# Editing a nanobody against an actinomycete acetyltransferase

The surface this nanobody covered, on an N-acetyltransferase domain-containing protein from Actinomycetes, spanned a helical stretch, neighbouring strands and several loops. It mixed acidic and basic side chains with nonpolar and aromatic ones.

Target sequence: MGHAEALERFERANREFFARHVSDRGDEYFEQFEHGLAALAEENRSARSLFFVAVDSGGEVVARVNVYDIDQPERTELGFRVAEHAEGKGVTTRAVQAALQVAGTRGVGTVAARASTANVASQRVLEKCGFVGTGQAERPAGSSKDFVGYRKDL

Starting nanobody: QVQLQESGGGLVQAGGSLRLSCTVSGRPRSRSTMGWFRQAAGKGREFVAAMFRYEGIAYHTDSVKGRFTISKDSAKNTMYLQMNSLKPEDTAVYYCAHLDWDNRSTGEEDYDNWGQGTQVTVSS

In silico complex, binder last:
């Protein structure tokens, strides 16, 4: 919980930037932020997922990395986002690499990820972390964007 | 892949309460959205409420906000819709639905899987 306020600031400050690539979560997300964060913390405590933040020297959150469904072989998925001001500085690549190391020590064998075809920065991070593209772009239901799939064996 | 089964519908007097259940079989991804829609006789299916499944963060259509609450029990793979202060205009078949992505969606065409529906009838 020590990072909860910093995490909310991160999400609020970058809301428009994130909405360029994925649908905005709505005002309800922020109204219920502490509830949602408690749910993520419980998933982490119960070993169903891994939840990471990267912070700068001033204690501000600059990136999030989540590894979902680590207790379900072949269903494990990684998602991440980085503050606009911290983009292109290697922070996300290091955070994803650290998250993958932890997932591997927890016995995860394979991790999937999805990135918008328009989000070259995220695609580069995944490639730098050893993810390999899995096929053609697809448009998830409810999305205005095409996504490309990635996979990494750990 | 995900299969949905609603229960808990019935007849209730105006002002009363009812709780609907949606049991999810299969292994839904954490990054998914679960929703409730309803269809009154002679009308199309309309959005009621939904939840980002992982965080449990909910959003509602305006006409039910404050009266309906969506929640989950992860141990039983069950989503609930608590309906309070029911009105005759809430009479409808209620459907639960699943979207295999965590987008904020209110359009029925966005959801991939549907339950069979459960009837709620609110008498005056």

Structures and binding changes were all computed, and none was measured in the lab. Each round edited the reference, meaning the best design so far, and was compared with it. Numbering is sequential along each chain and follows no antibody scheme.

## 1. Arg29His and Arg104Asn

The nanobody's Arg29, in CDR1, sat near the target's like-charged Arg75. Arg104, in CDR3, lay against target Arg25 and formed a salt bridge with Glu28. The double edit was predicted to impair binding and was dropped. His29 only grazed the target, while Asn104 kept the Arg25 contact without the bridge, though neither edit could be blamed alone.

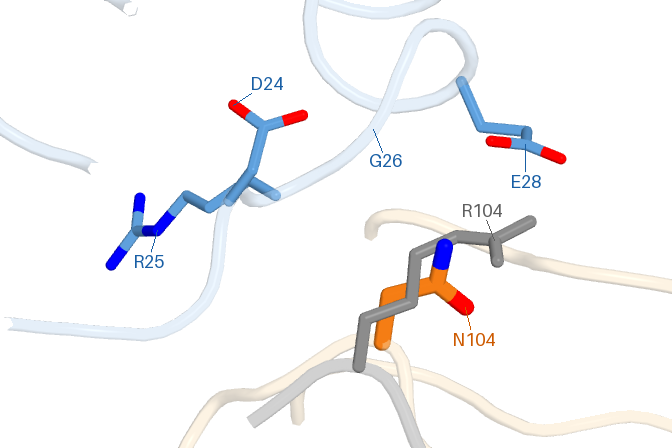
Arg104Asn near target Arg25 and Glu28, with the old side chain gray, the new one orange and target residues blue. The close-ups each come from a single predicted structure, whose polar contacts are dashed; the text counts only contacts that most of the models share.

## 2. Arg27Thr

In CDR1, Arg27 hydrogen-bonded to target Gln72 and, through its backbone, to Arg75. The edit left the score essentially unchanged and was not kept. Thr27 traded Gln72 for further hydrogen bonding to Arg75, suggesting that the long side chain was dispensable.

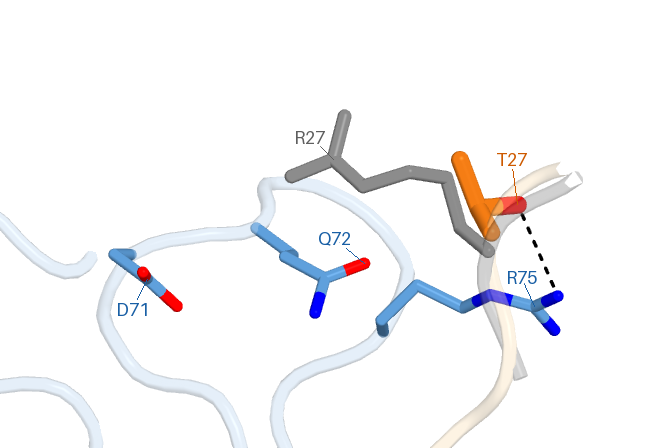
Arg27Thr beside target Gln72 and Arg75.

## 3. Pro28Ile and Phe52Asp

CDR1's Pro28 skimmed target Gln72 and Arg75, while CDR2's Phe52 rested against target Arg25. Predicted binding held level, so the reference stayed. Ile28 remained peripheral, and Asp52 found no lasting partner.

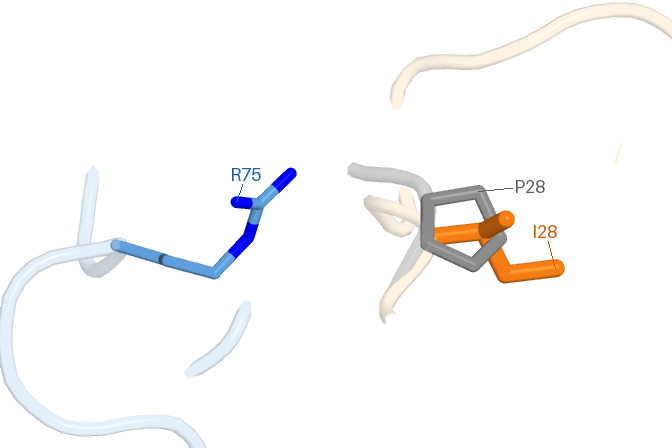
Pro28Ile near target Arg75.

## 4. Ser30Leu

Ser30, in CDR1, hydrogen-bonded to target Asp69 through both side chain and backbone. The variant scored about the same and was set aside. Leu30 kept the backbone bond and leaned on target Glu43, perhaps compensating for the lost hydroxyl.

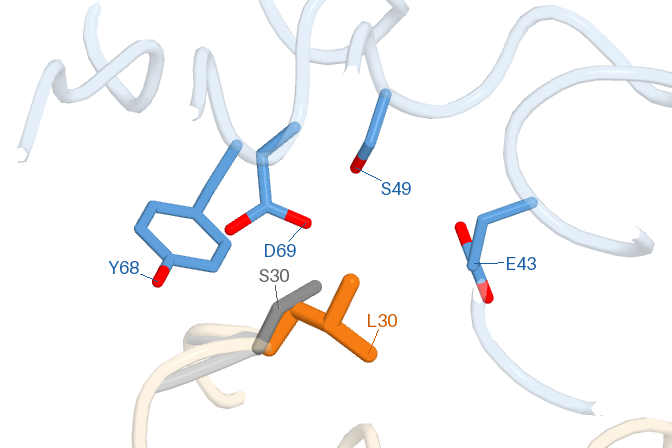
Ser30Leu beside target Glu43 and Asp69.

## 5. Phe52Asp

This time Phe52, with its ring against target Arg25, was replaced alone. No real change in binding was predicted, and the reference stood. Asp52 formed no stable salt bridge with that arginine, so neither ring nor charge seemed important here.

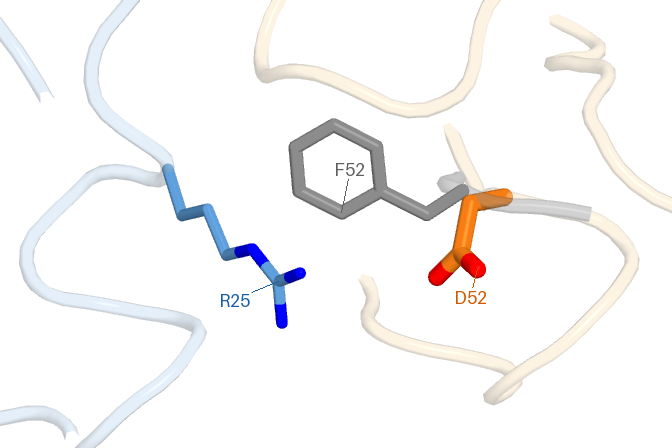
Phe52Asp near target Arg25.

## 6. Arg27Gln and Tyr54Leu

Arg27 engaged target Gln72 and Arg75, and CDR2's Tyr54 sat against target Leu40, Glu43, Ser49 and Tyr68. The variant was expected to be a stronger binder and became the reference. Gln27 made only glancing contact, while Leu54 exchanged Ser49 for Phe51. Leucine plausibly suited this largely hydrophobic patch, but its contribution was not isolated.

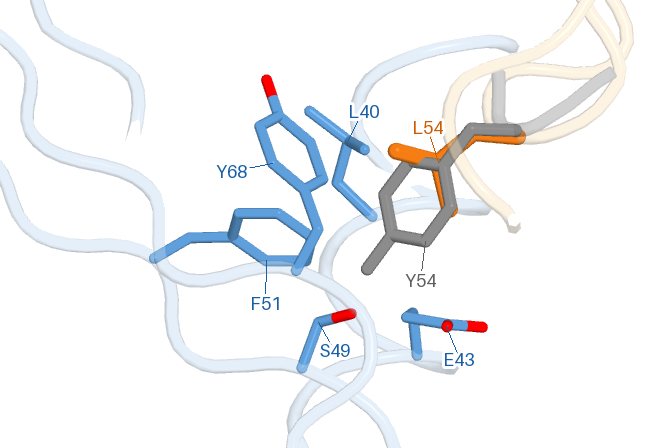
Tyr54Leu among target Leu40, Glu43, Phe51 and Tyr68.

## 7. Asn103Val and Arg104Pro

In CDR3, Asn103 touched target Ser23 and hydrogen-bonded to the backbone of Ala141. Arg104 still contacted target Arg25 and Glu28. Together the edits were predicted to improve binding, and both were carried forward.

Val103 nestled against Ser23 and Ala141, Pro104 stayed on Arg25, and the nanobody's Tyr59 gained a hydrogen bond to Arg25's backbone. The Glu28 salt bridge was evidently expendable. Nonpolar packing or a stiffer loop may have helped.

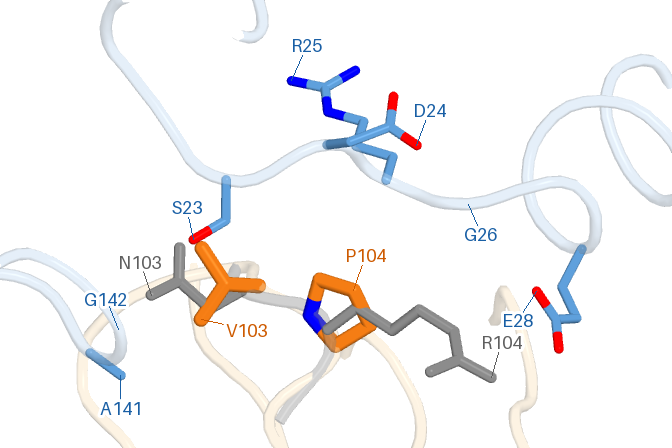
Asn103Val and Arg104Pro near target Ser23, Arg25, Glu28 and Ala141.

## 8. Ser30Asp

Ser30 still held its hydrogen bonds to target Asp69. The aspartate version was inferior by the score and was discarded. Although Asp30 gained a bond to target Ser49, it brought negative charge close to Glu43 and Asp69. Repulsion would explain why neutral leucine had been tolerated and aspartate was not.

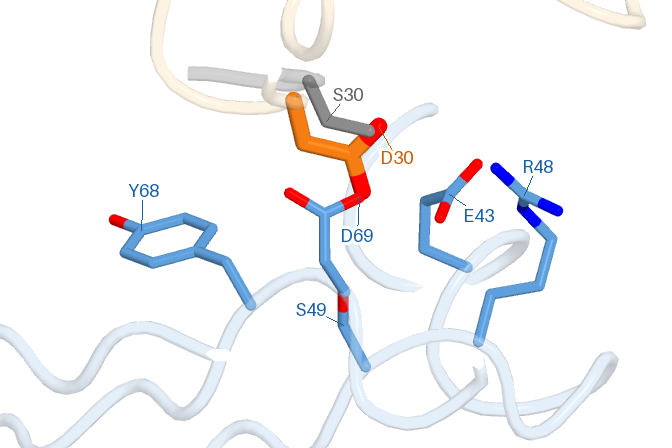
Ser30Asp among target Glu43, Ser49 and Asp69.

## 9. Arg29Asp and Ile57His

Arg29 lay near target Arg75 and Arg114, and CDR2's Ile57 pressed against target Tyr29 and Gln32. The variant was expected to be a much weaker binder and was rejected. It could not be placed reliably on the target, so contacts offered no explanation.

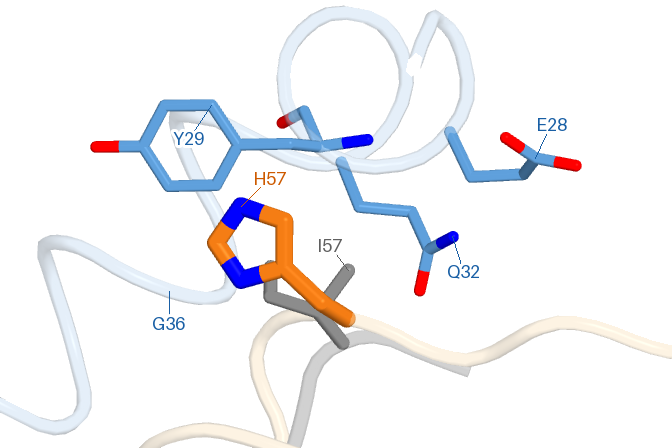
Ile57His near target Tyr29 and Gln32, with the variant overlaid on the reference's pose.

## 10. Gly56Ile and Leu99Phe

CDR2's Gly56 brushed target Gln32 and His35, while CDR3's Leu99 contacted target Ala141. Predicted binding fell sharply, and neither edit was kept. Ile56 reached target Ala39, but Phe99 lost its hold, and the nanobody's Glu55 left target Gly36. Added bulk at either site may have displaced the loops.

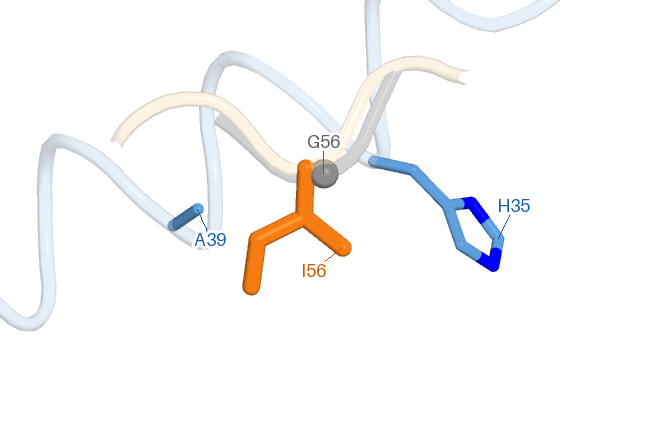
Gly56Ile beside target His35 and Ala39.

## 11. Arg31Tyr and Ala58Asn

Arg31, in CDR1, lay on target Tyr68 near Arg114. The backbone of CDR2's Ala58 hydrogen-bonded to target Gln32. The pair was predicted to impair binding, leaving the reference in place. Tyr31 kept Tyr68 and Asn58 added a bond to Gln32, so the visible changes did not account for the decline.

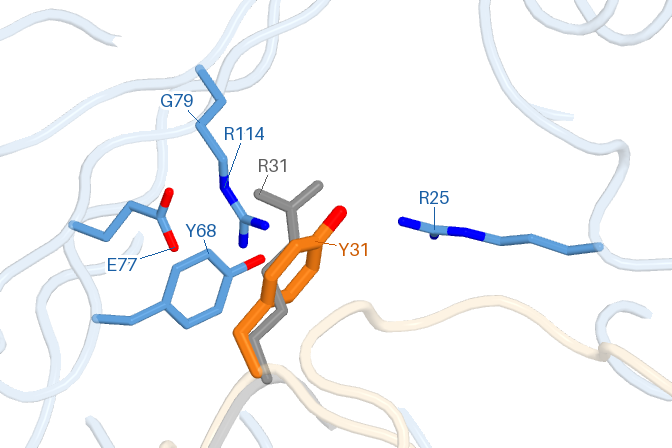
Arg31Tyr near target Tyr68, Glu77 and Arg114.

## 12. Gly56Asn

Gly56, just within reach of target Gln32 and His35, was now edited alone. The result was expected to be a weaker binder and was dropped. Asn56 gained no firm contact, and Glu55 again slipped off target Gly36. The position may need glycine's small size or backbone flexibility.

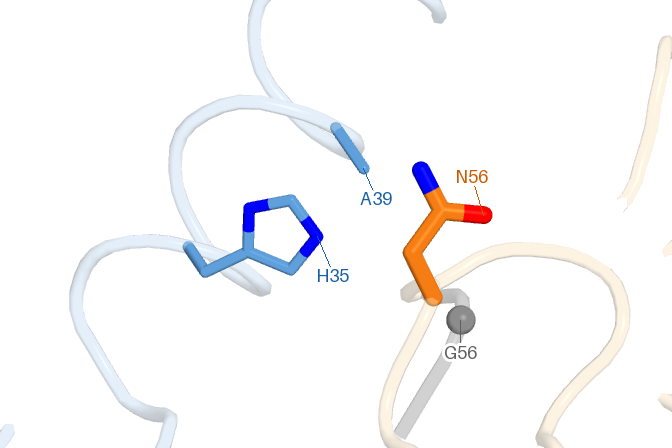
Gly56Asn beside target His35 and Ala39.

## 13. Tyr59His

CDR2's Tyr59 lay against target Glu28 and hydrogen-bonded to Arg25's backbone. Histidine was inferior by the score and was not adopted. It retained Glu28 but lost the hydrogen bond, probably because it could not reach as far as tyrosine's hydroxyl.

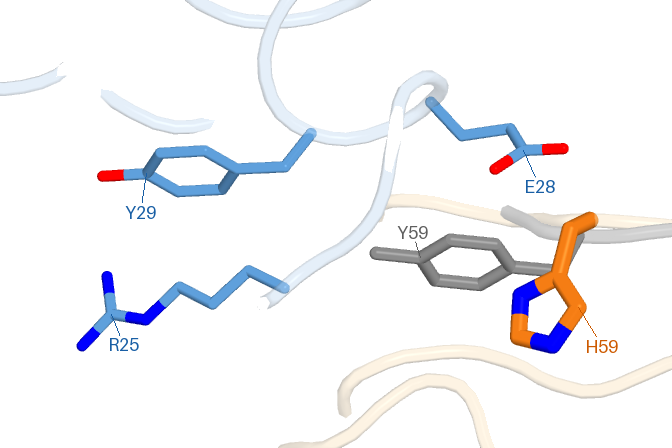
Tyr59His near target Arg25 and Glu28.

## 14. Leu54Arg and Asp110Met

Leu54 sat on target Leu40, Glu43 and Tyr68, and CDR3's Asp110 touched target Ala141. These edits were predicted to impair binding severely and were discarded. Arg54 formed salt bridges with Glu43 and Asp69, but abandoned Leu40 and Tyr68 and approached the target's Arg48. Met110 only skimmed the surface. The new bridges may have been a poor trade for hydrophobic packing, though either edit could have been responsible.

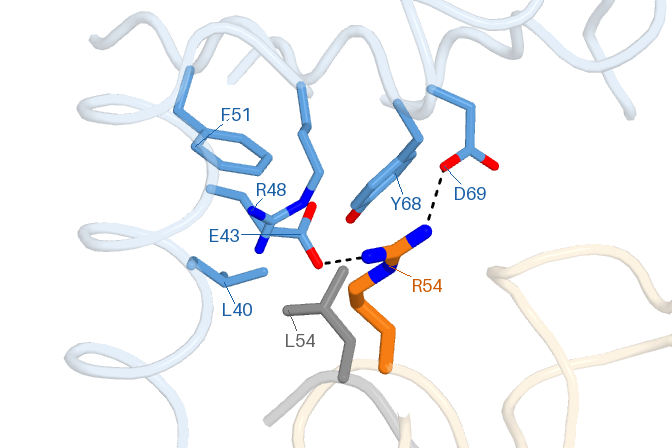
Leu54Arg among target Leu40, Glu43, Arg48, Tyr68 and Asp69.

## 15. Pro104Tyr

Pro104 rested on target Arg25. With tyrosine there, the nanobody was expected to be a weaker binder, so proline stayed. Tyr104 also contacted Arg25, but neighbouring Val103 lost target Ala141. Proline's value may have lain in shaping CDR3.

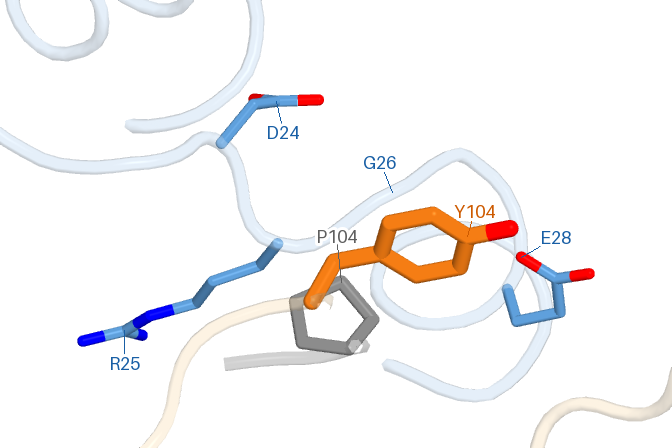
Pro104Tyr beside target Arg25 and Glu28.

## 16. Phe52Thr

Phe52 still leaned on target Arg25. The threonine variant was superior by the score and became the reference. Thr52 made no persistent target contact, but Val103 moved onto Arg25 as Pro104 left it, Leu54 regained target Phe51, and Ile57 regained target Glu28.

The benefit was probably indirect. Removing the ring cannot be the whole explanation, because aspartate had made no difference, albeit in an earlier design.

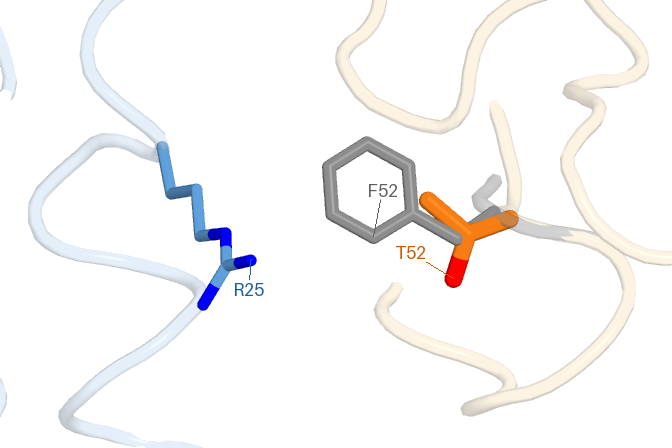
Phe52Thr near target Arg25.

## 17. Gln27Glu and Tyr59Trp

Gln27's backbone hydrogen-bonded to target Arg75, while Tyr59 contacted target Glu28 and Arg25's backbone. The variant was far inferior by the score and was rejected. Glu27 kept its backbone bond, and Trp59 hydrogen-bonded to Glu28 but lost Arg25. That loss echoed round 13, although the new charge at position 27 may also have mattered.

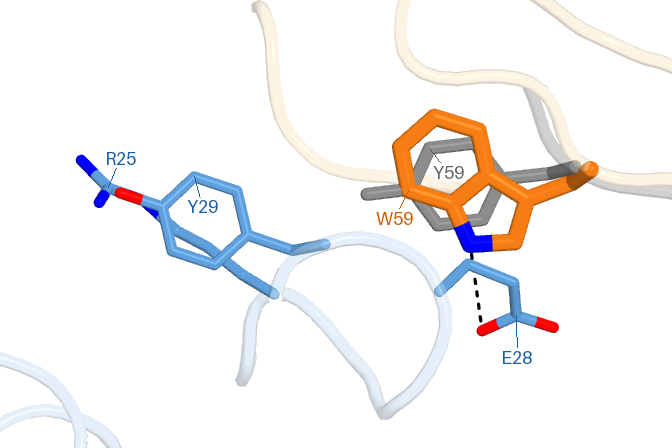
Tyr59Trp near target Arg25, Glu28 and Tyr29.

## The best design

The round 16 design was the best overall, carrying Arg27Gln, Phe52Thr, Tyr54Leu, Asn103Val and Arg104Pro. It was expected to be a much stronger binder than the start, and its interface was modelled with confidence.

Final nanobody: QVQLQESGGGLVQAGGSLRLSCTVSGQPRSRSTMGWFRQAAGKGREFVAAMTRLEGIAYHTDSVKGRFTISKDSAKNTMYLQMNSLKPEDTAVYYCAHLDWDVPSTGEEDYDNWGQGTQVTVSS

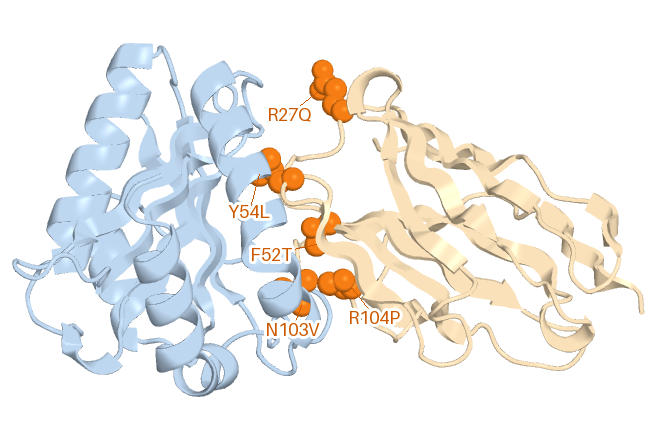
The final complex, with the target pale blue, the nanobody pale orange and side chains that differ from the start as orange spheres.

## What this target wants

In CDR2, the predictions favored leucine at 54 against target Leu40, Phe51 and Tyr68, glycine at 56 beside His35, and tyrosine at 59 to reach Arg25's backbone. Ile57 lay along the target helix at Tyr29 and Gln32, and small, neutral threonine was preferred at 52.

In CDR3, they favored compact nonpolar residues: valine at 103 against target Ser23 and Arg25, followed by proline. Leu99 and Trp101 contacted target Ala141 and Pro140, though neither was tested alone.

In CDR1, position 27 tolerated neutral replacements, and position 30 accepted serine or leucine, both with a backbone bond to target Asp69. Arg29 and Arg31 formed salt bridges with target Glu77 in the final model, and each variant replacing either fared worse, always alongside another edit.

The predictions argued against an acid at 30, a side chain at 56, histidine at 59 and tyrosine at 104. Arginine at 54 and tryptophan at 59 were also suspect, on evidence from paired edits only. Added salt bridges and hydrogen bonds were no guarantee of better predicted binding.